The starting design was a 72-residue minibinder of three helices, modeled against L-fucose mutarotase.

Target sequence: MLEGIHPLLTGELLLHLDRMGHSDAVVIADAHFPAWGLGARVIDLPGTTTPEVVAAIRTVLPLDDAPGIDLMTSADGEVLDVQQELMDAAGTSIDTTRFVERFAYYEVAKDAYLMVRTGETRKYGNALLRKGVVGHASRS

Starting binder sequence: SEEEEDAALVARTKREIIEMLKEFREVTPNAAAYVKLMEEVLKKTKDPEHAREMAELIRDLLEEEKAKAAAQ

All structures and mutation effects described here came from computation, and none was measured experimentally.

The binder leaned mainly on its second and third helices. Along helix 2, A33, Y34, L37, M38 and V41 covered a strip running from target E107, F103 and Y106 to target P34, W36, G37 and L38. On helix 3, H50 lay against target W36, E53 formed a salt bridge with target R117, and L57 rested on target H32 and P34. Farther along, binder L61 and E64 met target R102, with E64 also reaching target A75 and Y124. Binder F24, T28, A31 and E65 gathered around target F103.

Each design was made from, and compared with, the baseline: the best binder so far, initially this one.

## Design 1: V41I

Engineered into the baseline, V41I preserved predicted binding. The larger side chain on helix 2 touched the same target residues as valine, W36, G37 and L38, while binder E53 gained a hydrogen bond to target W36. The site apparently had room for another methyl group without rewarding it, and valine stayed.

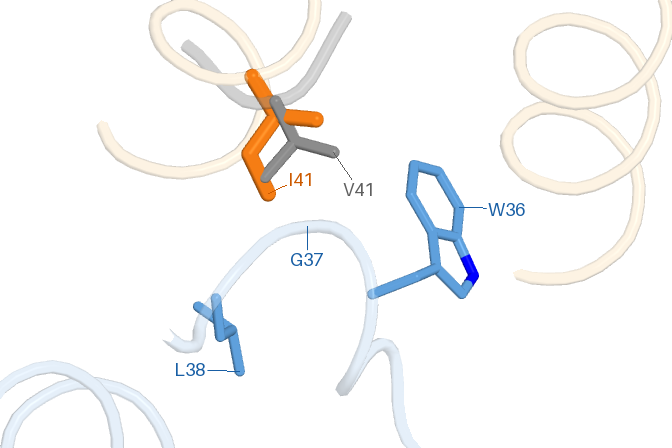
V41I beside target W36, G37 and L38, with the old side chain in gray, the new one in orange and target residues in blue. Each close-up shows one of several predicted models, with close polar atoms joined by dashes; some don't hold up in repeat predictions, and the text doesn't count them.

## Design 2: A33E/E53L

With A33E/E53L introduced, predicted affinity rose sharply. On helix 3, L53 gave up the salt bridge to target R117 and settled against target H32. On helix 2, E33 only grazed target E107, where alanine had packed. Elsewhere, binder K44 reached target G37, binder T45 and E56 gained hydrogen bonds to target W36 and H32 respectively, and binder E65 left target F103.

Exposed salt bridges often contribute little because water competes for both charges, so leucine against a ring may have been the better bargain. Neither mutation was tested alone, however, and both entered the baseline.

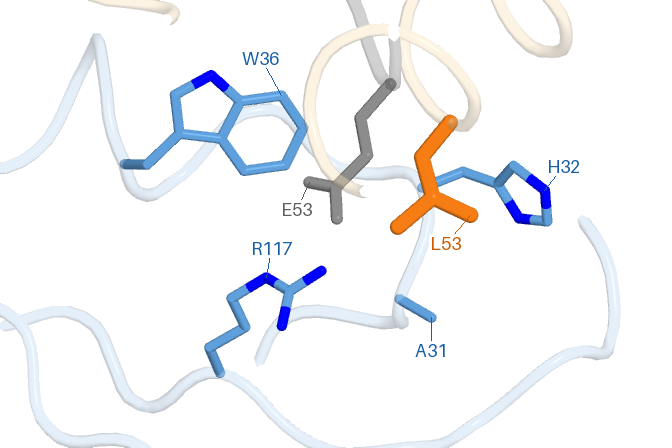
E53L with target A31, H32, W36 and R117.

## Design 3: H50M

When H50M was modeled, the complex was strongly destabilized. Histidine on helix 3 had rested against target W36, whereas the methionine variant could not be placed reliably. A flexible, nonpolar chain may have been a poor substitute for a compact polar ring. The baseline kept H50.

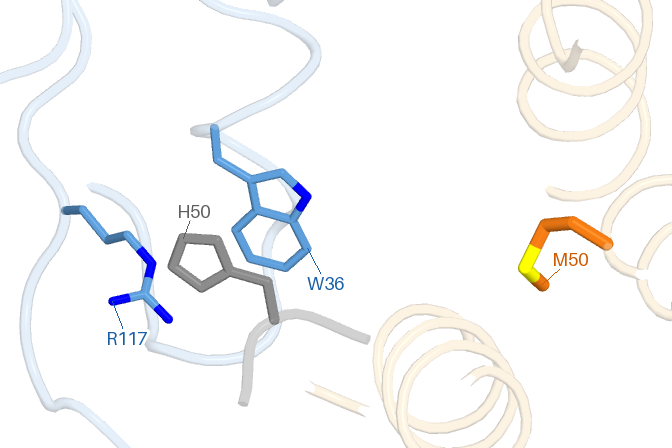
H50M overlaid on the baseline pose, near target W36 and R117.

## Design 4: Y34F

The model indicated that Y34F would probably improve binding. This helix 2 ring lay against target F103 and Y106 with or without its hydroxyl. Binder A31, L37 and L57 picked up contacts with target F103, E107 and P34 respectively, while binder M38 lost target P34. Burying a hydroxyl without a partner is costly, which may explain why phenylalanine suited this aromatic patch. Y34F was carried forward.

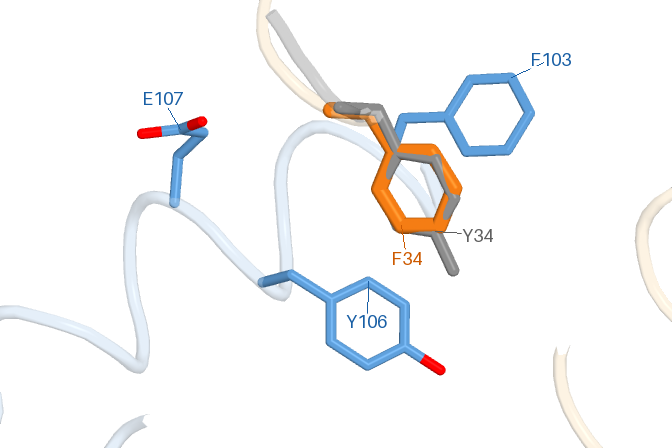
Y34F with target F103, Y106 and E107.

## Design 5: L61R

In the L61R variant, the binder's predicted hold was stronger. Leucine on helix 3 had touched target R102, while arginine lay against target F103 and Y124. Binder M38 regained target P34 as binder L57 lost it, and binder E64 added packing against target Y124. Arginine's long stem and flat, charged tip both pair well with aromatic rings, a plausible source of the gain. R61 joined the baseline.

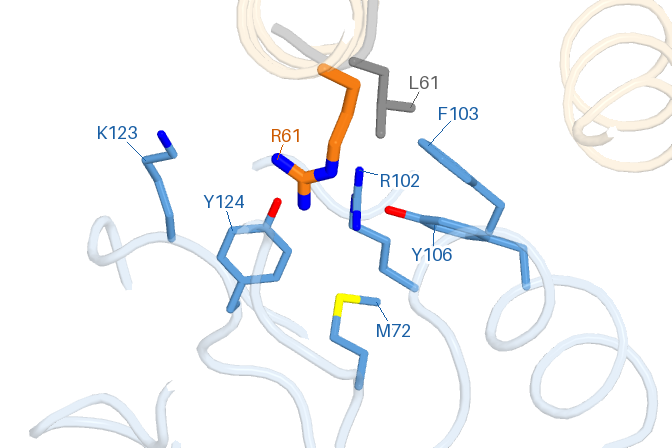
L61R among target M72, R102, F103, Y106, K123 and Y124.

## Design 6: F34A/L57N

Built into the baseline, F34A/L57N greatly loosened predicted binding. Binder F34 had packed against target F103 and Y106, and binder L57 had brushed target H32, P34 and Y106. The variant sat differently, with its A34 on target G119 and its N57 on target G47 and T48. Stripping hydrophobic surface from both helices probably undermined the original fit, though each mutation's share was unclear. Both were dropped.

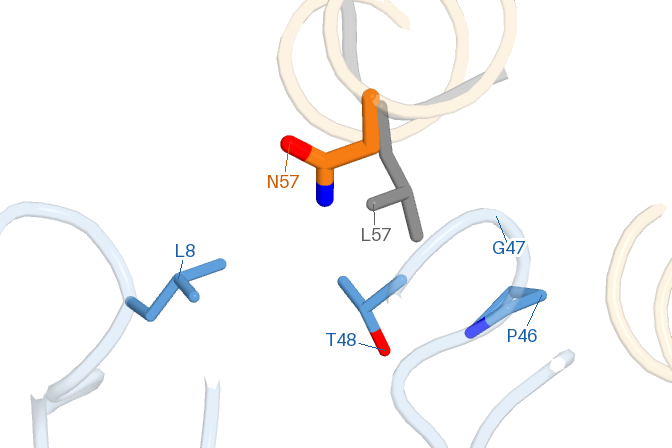
L57N near target L8, P46, G47 and T48, with the baseline binder overlaid on the variant's pose.

## Design 7: F34L/E64W

With F34L/E64W introduced, computed affinity fell steeply, and no dependable pose emerged. Leucine removed the ring facing target F103 and Y106. Tryptophan replaced a helix 3 glutamate that had touched target A75, hydrogen-bonded to target Y124 and, by now, formed a salt bridge with target K123. Either loss could have been responsible, and the baseline stood.

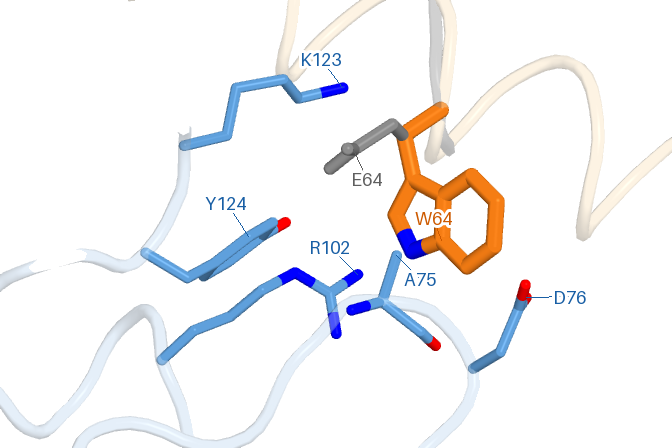
E64W overlaid on the baseline pose, with target A75, D76, R102, K123 and Y124.

## Design 8: D60L

When D60L was modeled, the complex was severely destabilized. Aspartate on helix 3 had packed against target K123 and paired with its charge, but with leucine the binder's position became uncertain. This salt bridge appeared to matter, unlike the one surrendered at binder position 53, so swapping an acid for leucine was no general recipe. D60 stayed.

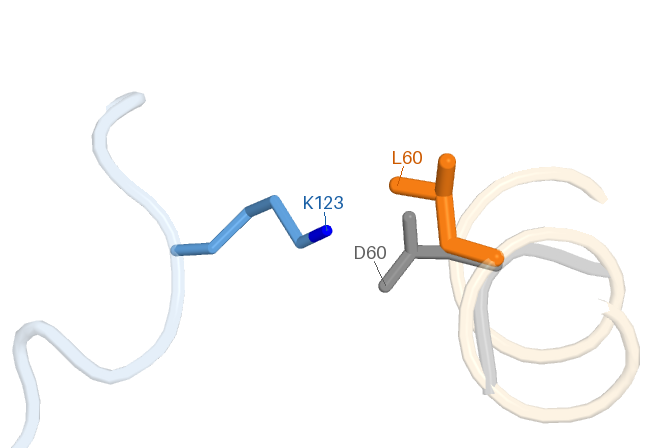
D60L overlaid on the baseline pose, beside target K123.

## Design 9: P29G

The prediction for P29G was that binding would be badly compromised. Proline, in the loop before helix 2, had made no lasting target contact, yet the variant lacked a reliable pose. Contacts did not explain this. Proline restricts the backbone and glycine frees it, so the loop may have helped align the helices. Proline was retained.

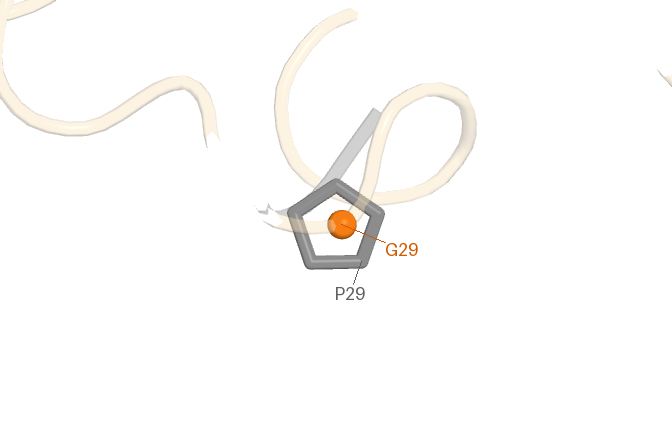
P29G overlaid on the baseline pose, with no target residue close enough to draw.

## Design 10: F34Y/E64R

In the F34Y/E64R variant, the modeled hold was far weaker, with no trustworthy placement. The hydroxyl returned to the ring facing target F103 and Y106, and a positive charge replaced the acid paired with target K123. Earlier designs had docked with tyrosine, which cast suspicion on charge repulsion from E64R, although that mutation was not isolated. Neither was kept.

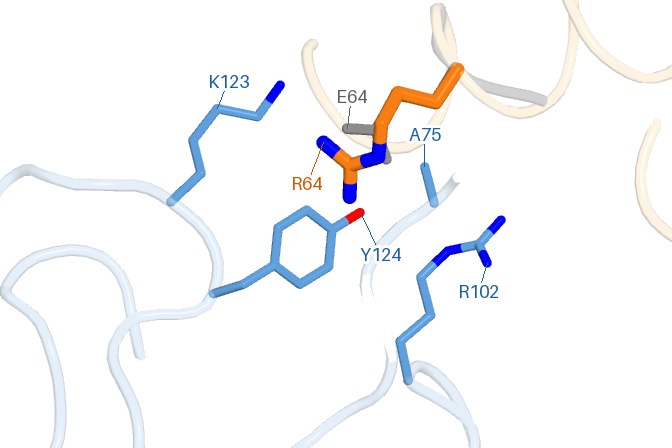
E64R overlaid on the baseline pose, with target A75, R102, K123 and Y124.

## Design 11: E39K/R61I

Added to the baseline, E39K/R61I loosened predicted binding considerably. Position 39 on helix 2 made no consistent target contact in either form. Binder I61 kept target F103 but exchanged target Y124 for R102. Binder A31, L37 and M38 lost target F103, E107 and Y106 respectively, though binder L57 regained target P34. Short, branched isoleucine probably could not match arginine's reach, but the charge reversal at position 39 may also have contributed. The pair was set aside.

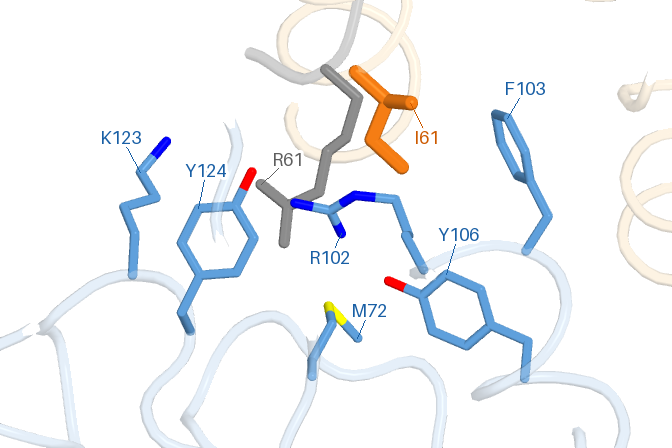
R61I among target M72, R102, F103, Y106, K123 and Y124.

## Design 12: H50Y

With H50Y introduced, expected affinity dropped sharply. The histidine contact with target W36 gave way to a complex that could not be modeled with confidence. An aromatic ring alone was evidently insufficient, and tyrosine may have been too bulky. Histidine remained.

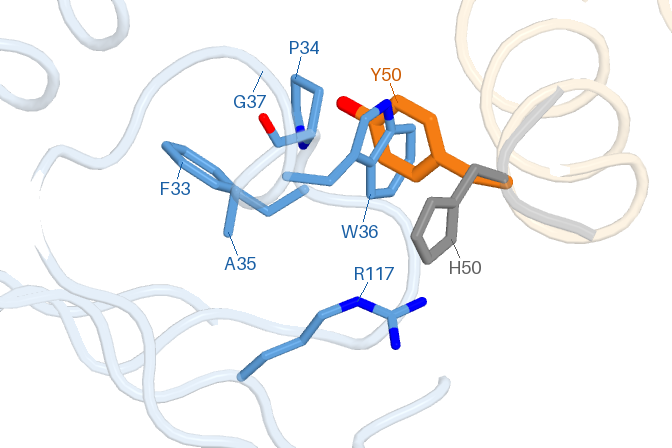
H50Y overlaid on the baseline pose, with target F33, P34, A35, W36, G37 and R117.

## Design 13: M38Y/M54Y

When M38Y/M54Y was modeled, the complex was heavily destabilized and had no well-defined arrangement. M38 on helix 2 had fitted against target P34 and Y106, while M54 on helix 3 had skimmed target W36. Two rigid rings may have crowded the interface or the binder's own core, and their effects could not be separated. Both methionines stayed.

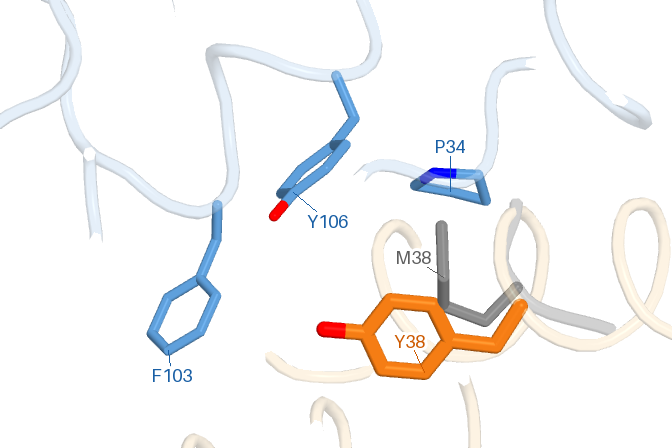
M38Y overlaid on the baseline pose, with target P34, F103 and Y106.

## Design 14: N30K

The model suggested that N30K would leave binding untouched. Neither asparagine nor lysine at this loop position engaged the target steadily, so the added charge probably faced solvent. The baseline did not change.

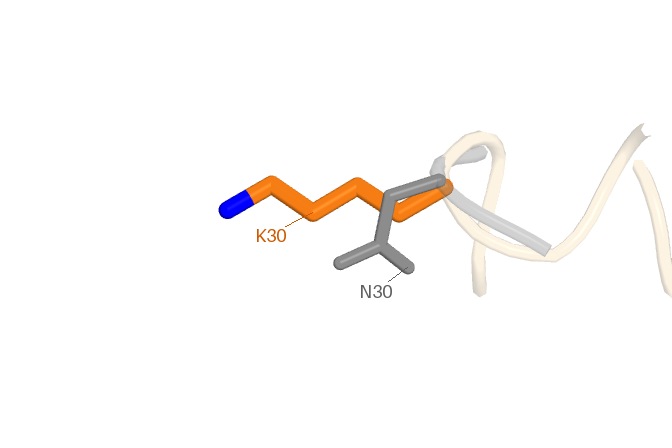
N30K, with no target residue near enough to show.

## Design 15: K68E

In the K68E variant, the predicted hold was essentially unchanged. Lysine on helix 3 had sat near the like charge of target R102. Glutamate removed that pairing but formed no lasting contact of its own, suggesting that any repulsion had been mild, perhaps screened by water. K68 stayed.

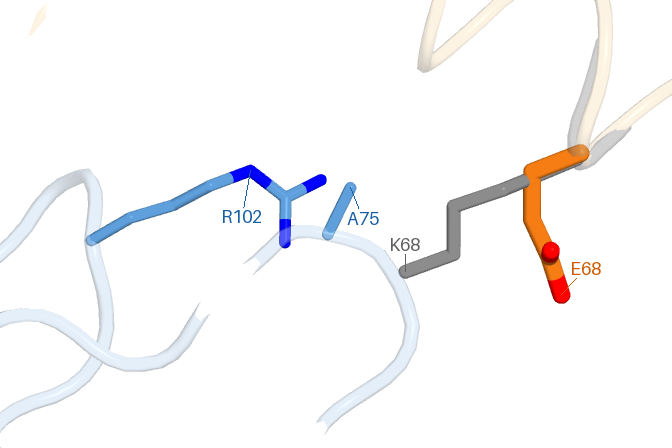
K68E with target A75 and R102.

## Design 16: T28D

Placed in the baseline, T28D preserved computed binding. Both threonine and aspartate in this loop only brushed target F103, and binder L37 lost a contact with target K110 at no evident cost. The position seemed peripheral, and the mutation was not adopted.

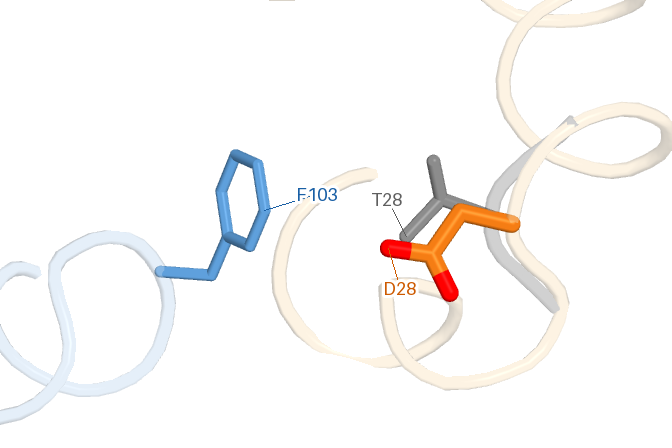
T28D beside target F103.

## Design 17: T45I

With T45I introduced, predicted affinity held steady. In the loop after helix 2, isoleucine lost threonine's hydrogen bond to target W36 and made only glancing contact. Meanwhile, binder K44 gained a hydrogen bond to the backbone of target G37, possibly offsetting the loss. T45 was retained.

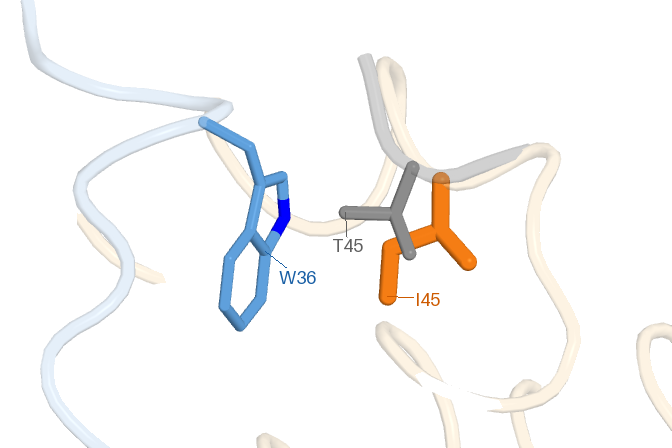
T45I beside target W36.

## Design 18: H50V

When H50V was modeled, the complex was greatly destabilized and no convincing pose was found. Valine is short, nonpolar and a modest helix former, so it probably could not reproduce histidine's fit against target W36. The baseline stood.

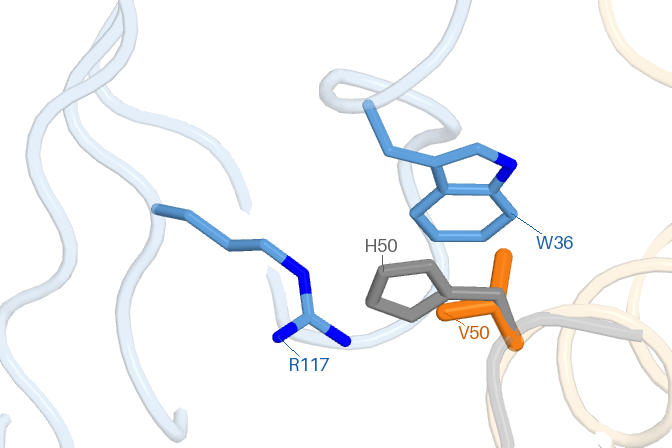
H50V overlaid on the baseline pose, near target W36 and R117.

## Design 19: H50Q

Binding was predicted to be about the same if H50Q were made. Glutamine lay against target W36 as histidine had. The two have similar reach and polar nitrogen groups, a combination that methionine, tyrosine and valine lack. Size and polarity together may therefore have mattered, although no specific hydrogen bond was identified. With no gain, H50 stayed.

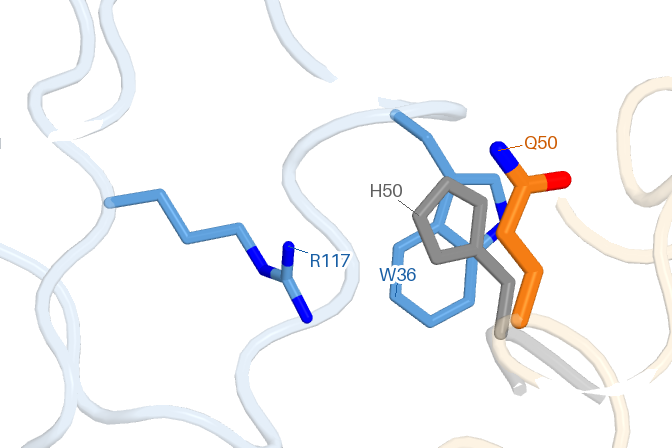
H50Q with target W36 and R117.

## The best design and what the predictions favored

The best design carried A33E/Y34F/E53L/L61R. Its predicted binding was far better than that of the start, and its interface was modeled with confidence.

Final binder sequence: SEEEEDAALVARTKREIIEMLKEFREVTPNAAEFVKLMEEVLKKTKDPEHARLMAELIRDRLEEEKAKAAAQ

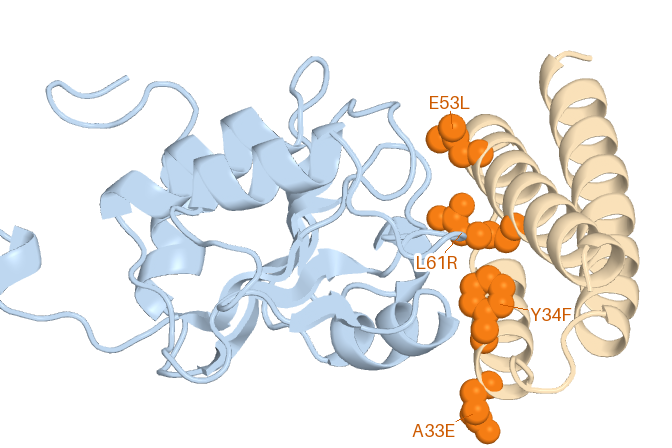
The whole final complex, with the target in pale blue, the binder in pale orange and the side chains that differ from the start as orange spheres.

On binder helix 2, the predictions favored a hydrophobic face: phenylalanine at 34 against target F103 and Y106, followed by L37, M38 and a branched aliphatic residue at 41, extending to target P34, W36 and L38. On helix 3, they favored histidine or glutamine at 50 against target W36, leucine at 53 against target H32 (introduced only alongside A33E), and arginine at 61 across target F103 and Y124. Acids at binder positions 60 and 64 complemented target K123, and proline was preferred at binder position 29 despite lacking steady contact.

The substitutions tried at binder positions 28, 30, 45 and 68 made little predicted difference. The models argued against glycine at 29, leucine at 60, and nonpolar or bulky residues at 50. Less directly, since the evidence came from paired mutations, they also disfavored losing the ring at 34, placing tyrosines at 38 and 54, making 57 polar, shortening 61 or replacing the acid at 64.